Engineer: What surface of the target does this binder cover?

Analyst: An acid-rich helix and neighbouring loops of transcription elongation factor 1 homolog, from Protostomia. Every structure and binding effect here is computed, and none is an experimental finding.

Engineer: The target sequence is: MGRRRSKRKPPPKRKNIEPLETQFNCPFCNHERSCEVKMDRQRNTGRITCRVCLEDFQTAINYLSEAIDVYSDWIDACESANQ

The starting minibinder, 94 residues long, is: SELDEVEKEIKELEKNIPSDREEAYERVKALIEKLEKKGYLSPGQVKMFKAILENAKRHKDTFRRRLRRLLRIILFTFQVNNGRLISPRDLRQQ

Predicted structure:
């Protein structure tokens, strides 16, 4: 007699891509979601790059940092360059 | 001018974010919608700012800091859109 099979149901892969968590509009070329943030927590660096105009920026991060903090730091650096 | 008034409005809200979370949320949402209606923000910009606003609402302990960050992003975007700040790409071409 065979063993009664266990009921198995993998959890649905529900998490839709939330592009705005790591993707942002480029403030310079205005392409939607063209900027991607990569967080390297081993080196404590965050990098953002626009896939369209190829502008990029790198900044220091800490364990509390989120992708939007890298984007905000980029904007702050751009604002400072206009001064 | 109207552009000066818009900048002043954004800066004043950044400095005077209501302590009540629902009021603060509604004020920033209303600002985003007003700027869209006036043609100062593109639909894609509005979509991104609203998504950032909803994310901020989910973080009660850091909500005010996240709103200030969003308002600075909105102000920068408004200024670039209207020629009041020059992007780094354009600065390099001067």
């Amino acid at each position: 007699m065979g063993r009664r099979r266990s009921k198995r149901k993998p959890p649905p892969k529900r998490k839709n891509i939330e592009p705005l968590e790591t993707q942002f509009n480029c403030p310079f070329c205005n392409h939607e979601r063209s900027c991607e943030v990569k967080m390297d927590r081993q080196r404590n660096t965050g990098r953002i790059t626009c896939r369209v105009c190829l502008e990029d920026f790198q900044t220091a991060i800490n364990y509390l940092s989120e992708a939007i903090d890298v984007y905000s730091d980029w904007i702050d650096a751009c604002e400072s360059a206009n001064q | 001018s109207e552009l000066d008034e818009v900048e002043k409005e954004i800066k004043e809200l950044e400095k005077n974010i209501p302590s009540d979370r629902e009021e603060a949320y509604e004020r920033v949402k209303a600002l985003i919608e007003k700027l869209e209606k006036k043609g100062y923000l593109s639909p894609g910009q509005v979509k991104m700012f609203k998504a950032i606003l909803e994310n901020a609402k989910r973080h009660k302990d850091t909500f005010r800091r996240r709103l200030r960050r969003l308002l600075r992003i909105i102000l920068f975007t408004f200024q670039v859109n209207n020629g009041r700040l020059i992007s780094p790409r354009d600065l390099r071409q001067q």

Analyst: Binder helix 3 lies against target L20, F24 and N25, helix 4 follows the target's helix, and the tail reaches target F28 and N82. Mutations always refer to the binder. Each candidate is compared with the reference, the best design so far.

Engineer: Should I prioritize S87G+R92E when choosing which binders to make?

Analyst: No, predicted binding falls sharply. Binder S87 rests against target F28, which glycine hardly reaches. Binder R92 forms a salt bridge with target E55, and glutamate puts a like charge there instead. Repulsion and lost packing probably outweigh the new polar contacts elsewhere.

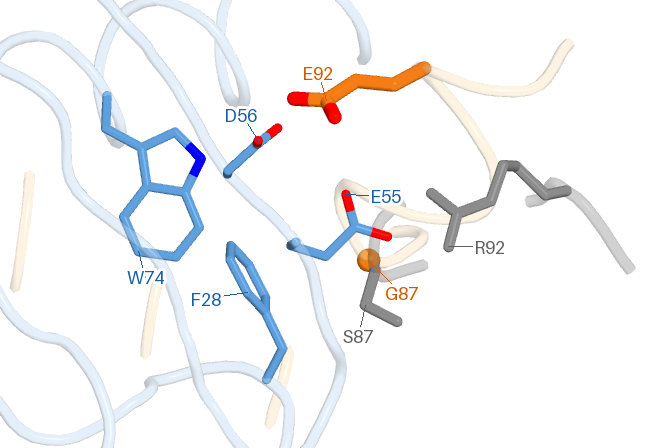
S87G+R92E near target F28 and E55, old binder overlaid on the new pose, with old side chains gray, new ones orange and target residues blue. Here and below, any dashes link polar atoms that lie close in one sampled model; the text follows the consensus of the predictions, so the two can differ.

Engineer: Is R69W+I73H a help, a hindrance, or neither?

Analyst: A major hindrance, by prediction, with no reliable bound arrangement. In the reference, binder R69 pairs with target D69, while I73 packs against target I68, Y71 and I75. Losing a positive charge and putting a polar ring into a hydrophobic patch could both hurt.

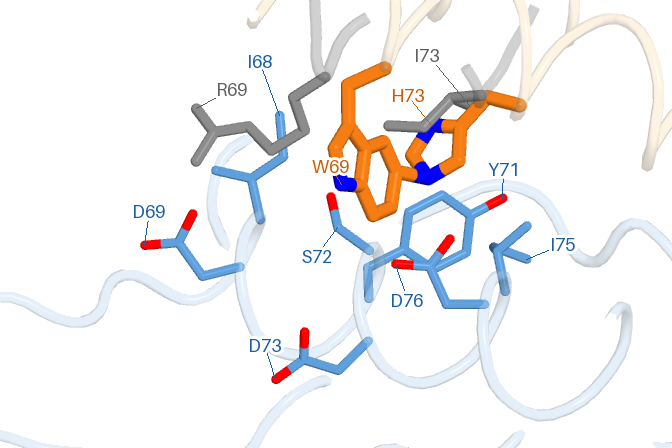
R69W+I73H beside target I68, D69, Y71 and I75.

Engineer: Categorise F76M+S87P: affinity-enhancing, affinity-reducing, or affinity-neutral.

Analyst: Strongly affinity-reducing in the model, which cannot place the binder confidently. Binder F76 normally nestles among target P27, F28, I75, C78 and E79. Flexible methionine may fill that space poorly, and proline may constrain the backbone where S87 meets target F28.

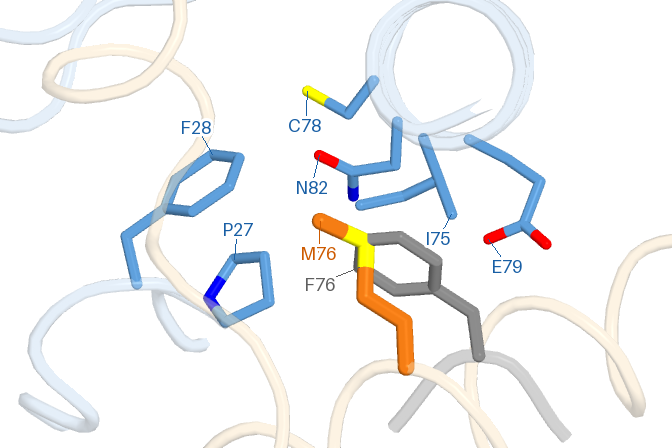
F76M among target P27, F28, I75 and C78.

Engineer: Comment on whether G44H+M48Y favours or disfavours binding.

Analyst: It is expected to disfavour binding heavily, and the docking becomes uncertain. Binder G44 makes a backbone hydrogen bond to target N25, and M48 fits against target F24, N25 and Y71. Added rings may crowd that close approach.

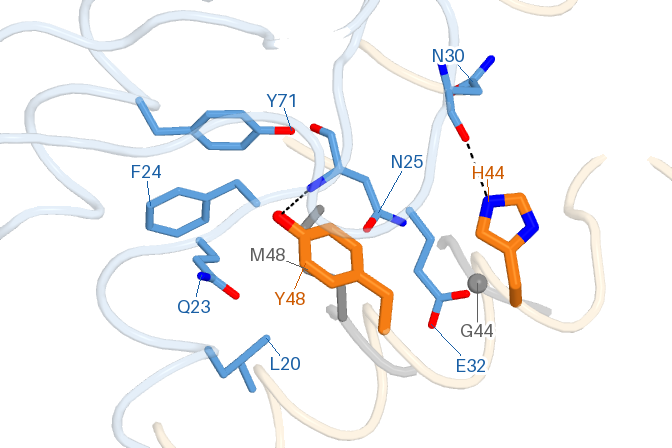
G44H+M48Y near target F24, N25 and Y71.

Engineer: Does K47R+I86K improve binding, or is it a liability?

Analyst: It improves predicted binding and becomes the reference. Binder K47 has no steady partner, whereas arginine, with its broad charged tip, forms a salt bridge with target E32. Binder K86 keeps the backbone hydrogen bond that I86 makes to target N82. The bridge is a plausible cause, but both mutations arrive together and the pose shifts, trading other contacts.

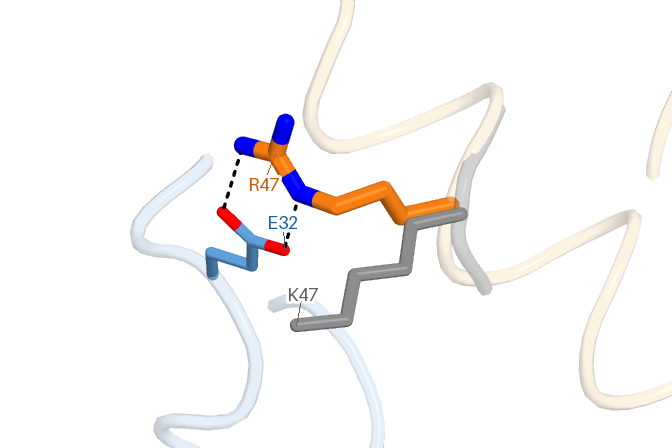
K47R beside target E32.

Engineer: Should I prioritize H59R+L85Y?

Analyst: Yes, predicted binding rises, and this pair is carried forward too. Binder H59 lacks a stable contact, while arginine pairs with target E66. Binder L85 packs against target N82; tyrosine keeps that, leans on target E79, and hydrogen-bonds to E79 and Q83. A ring bearing a hydroxyl seems suited to this polar helix end. The pose also shifts, with binder Q45 bonding to target N30, so the credit cannot be divided.

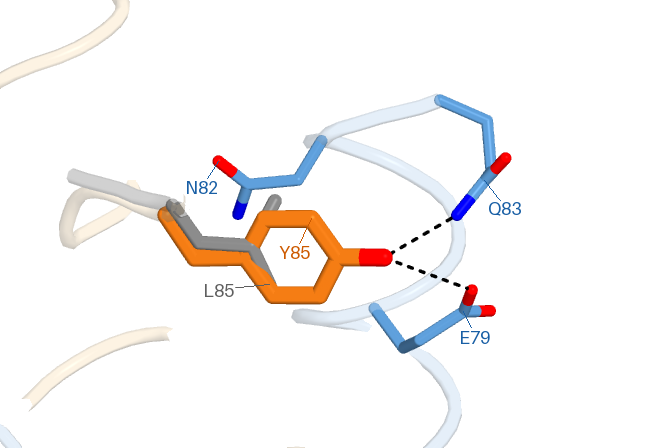
L85Y with target E79, N82 and Q83, old binder overlaid on the new pose.

Engineer: Could you give me your verdict on F76A+R89L?

Analyst: A severe predicted hindrance, leaving no dependable pose. Alanine would largely vacate the hydrophobic site of binder F76. Binder R89 hydrogen-bonds to the backbone of target C53, which a leucine side chain cannot do. Either loss could matter.

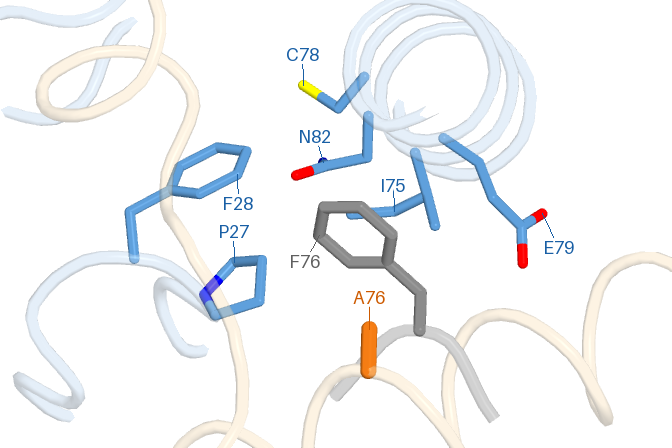
F76A facing target P27, F28, I75 and C78.

Engineer: How would you categorise V80F+Y85D?

Analyst: Sharply affinity-reducing, as modelled, with the binder's placement unresolved. Binder V80 touches target F28, where phenylalanine may be too bulky. Aspartate at binder 85 removes the tyrosine ring and would bring negative charge near target E79.

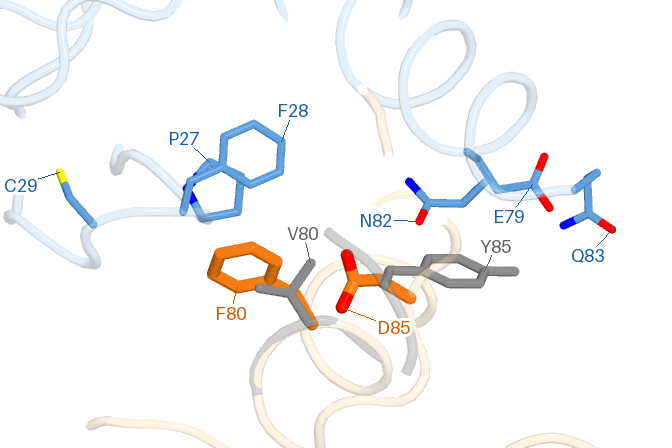
V80F+Y85D overlaid on the reference pose, near target F28, E79, N82 and Q83.

Engineer: Does S42M+I52A favour or disfavour binding?

Analyst: It strongly disfavours predicted binding, and no convincing complex emerges. Binder S42 only grazes target N30, so contacts say little about methionine there. Binder I52 packs against target L20 and I68, and alanine probably leaves a gap between them.

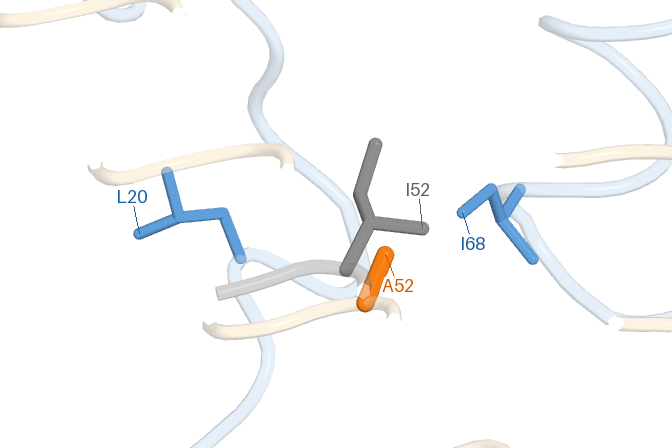
I52A near target L20 and I68.

Engineer: Is R59K+S87D an improvement or a liability?

Analyst: A large predicted liability. Lysine at binder 59 preserves the salt bridge to target E66. Binder S87, however, now both packs on target F28 and hydrogen-bonds to target E55; aspartate loses that bond and scarcely meets F28. An acid near E55 is the likelier culprit, though binder I52, V80 and Y85 lose contacts too.

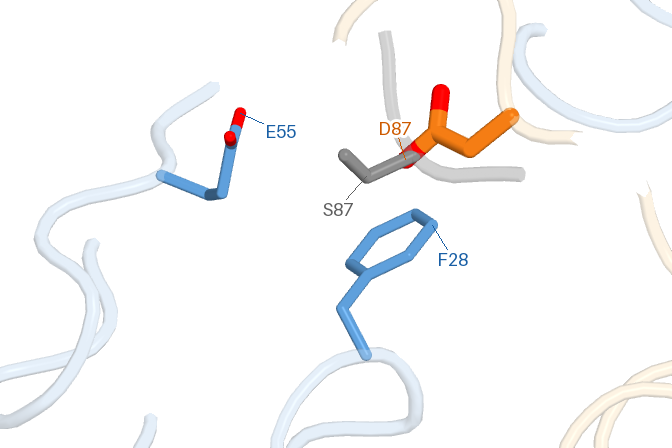
S87D beside target F28 and E55.

Engineer: Should R65A+F76S be a priority to make?

Analyst: No, expected binding drops steeply, without a trustworthy pose. Alanine removes the salt bridge from binder R65 to target D69. Small, polar serine seems a poor substitute for binder F76 in its hydrophobic surroundings.

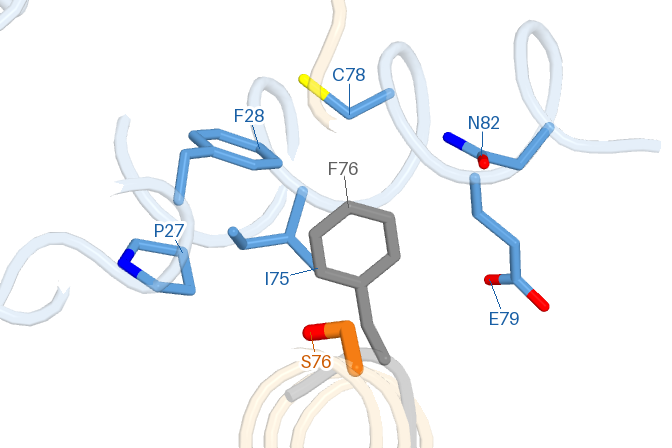
F76S facing target P27, F28, I75 and C78.

Engineer: What is your verdict on R59M+R89K?

Analyst: Neither help nor hindrance in the predictions, so the reference stays. Methionine at binder 59 gives up the salt bridge and only brushes target E66. Lysine at binder 89 retains the hydrogen bonds to target C53 and E55, adds one to the backbone of target L54, and packs on E55. Either the bridge is dispensable or those gains offset it.

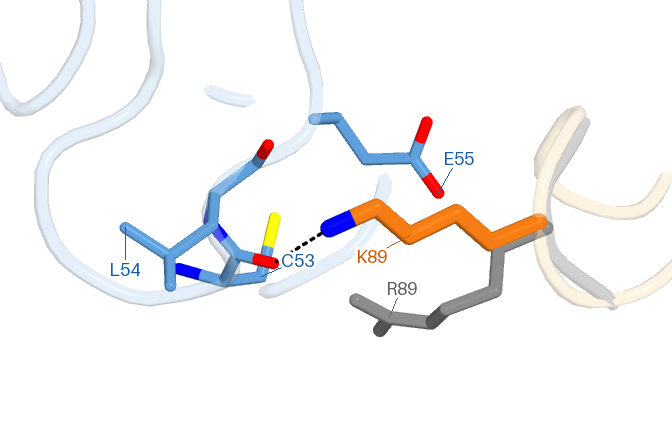
R89K alongside target C53, L54 and E55.

Engineer: Categorise Q45I+F76Y for me.

Analyst: Markedly affinity-reducing, by prediction. Isoleucine cannot make binder Q45's hydrogen bond to target N30. Tyrosine at binder 76 still meets target I75, C78 and E79 but loses P27 and F28, perhaps because its hydroxyl fits poorly. Binder helix 3 also loses contacts with target L20 and N25, so the damage may come from either mutation.

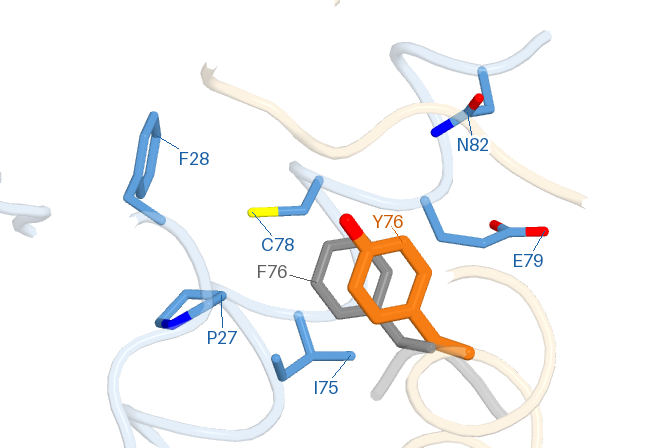
F76Y among target P27, F28, I75, C78 and E79.

Engineer: Comment on what A51F+R69A does for binding.

Analyst: It greatly disfavours binding in the model. In this reference, binder R69 bridges to target D69, D73 and D76, whereas alanine merely touches target I68. Phenylalanine at binder 51 keeps alanine's contact with target L20 and adds E21, but the pose shifts. Leaving the acidic cluster without R69 probably costs much, although the added bulk may contribute.

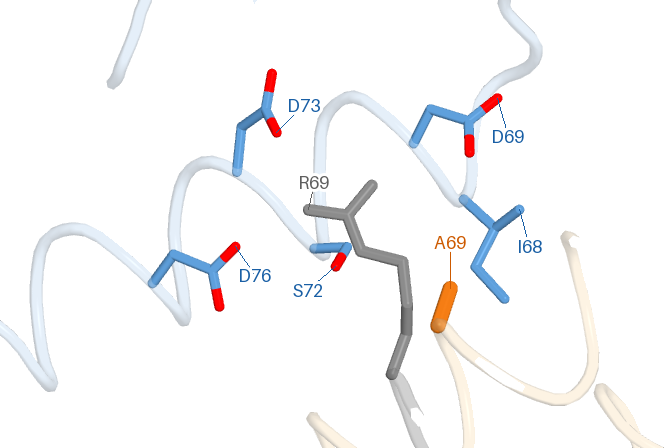
R69A opposite target D69, D73 and D76.

Engineer: Does R47K+P88A improve binding, or is it a liability?

Analyst: It's a serious predicted liability, with no well-defined docking. Lysine replaces the binder arginine that pairs with target E32, and alanine removes the ring of binder P88 from target F28 and C78. The starting design docks with K47, which casts suspicion on P88A without isolating it.

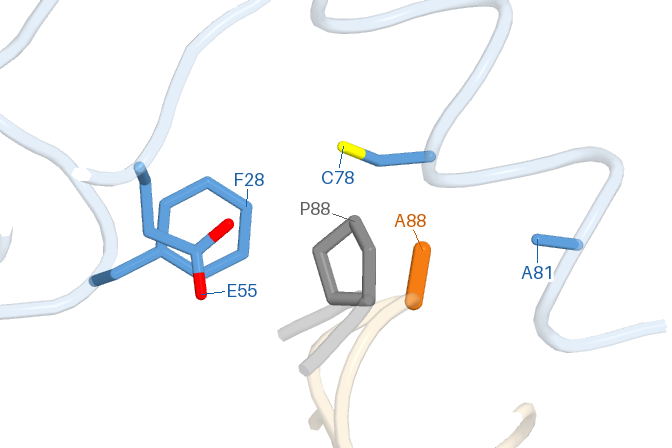
P88A near target F28 and C78.

Engineer: Would you prioritize M48E+S87Y?

Analyst: No, predicted binding falls a long way. Glutamate at binder 48 keeps methionine's neighbours and adds hydrogen bonds to target N25 and Y71. Tyrosine at binder 87 gains contacts with target P27 and N30 but loses serine's bond to target E55. The new contacts don't explain the result. Burying a charge beside target F24 may be costly, and binder F76 also loses touch with target F28.

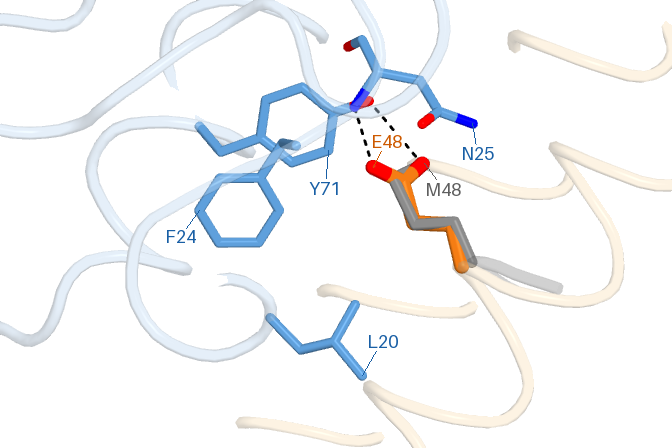
M48E against target F24, N25 and Y71.

Engineer: And G44K+R47K: help, hindrance, or neither?

Analyst: A large computed hindrance, with no credible bound position. Lysine at binder 47 puts the salt bridge to target E32 at risk. At binder 44, lysine, like histidine earlier, may obstruct the backbone's approach to target N25, though neither is tested alone.

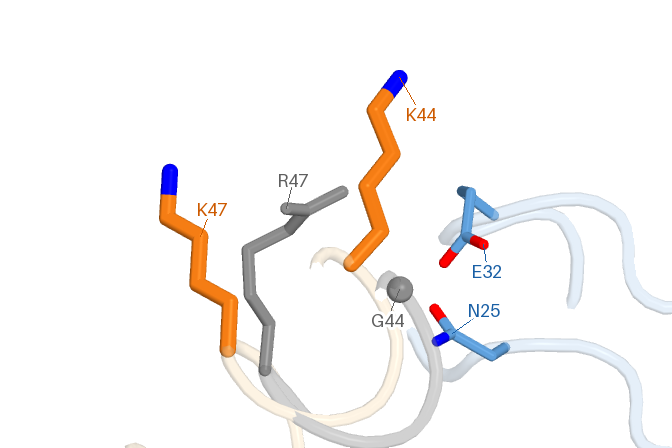
G44K+R47K near target N25 and E32.

Engineer: Which design comes out best overall?

Analyst: The one carrying K47R+H59R+L85Y+I86K. It is predicted to bind far better than the start, with a confidently modelled interface. Its sequence is: SELDEVEKEIKELEKNIPSDREEAYERVKALIEKLEKKGYLSPGQVRMFKAILENAKRRKDTFRRRLRRLLRIILFTFQVNNGRYKSPRDLRQQ

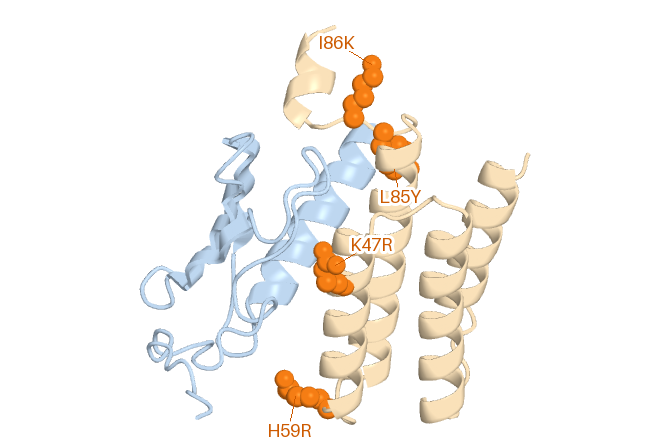
The whole final complex, target pale blue and binder pale orange, with side chains that differ from the start as orange spheres.

Engineer: So what does this target want from a binder?

Analyst: The predictions favour a snug hydrophobic centre edged with positive charge, though paired mutations make each position's role an inference. Binder F76, V80 and P88 gather around target F28, while M48, I52 and I73 cover the patch around target L20, F24, I68 and Y71. Phenylalanine looks best at binder 76, since every candidate replacing it fares much worse.

Arginines at binder 47, 65, 66 and 69 complement target E32, E66 and the helix's aspartates. Binder 59 appears more tolerant, and 89 seems to accept arginine or lysine. The models also favour glycine at binder 44, glutamine at 45, tyrosine at 85 and serine at 87 for their hydrogen bonds. They disfavour acids near target E55 or E79, bulk where the binder's backbone meets target N25, and shrinking or charging the hydrophobic side chains.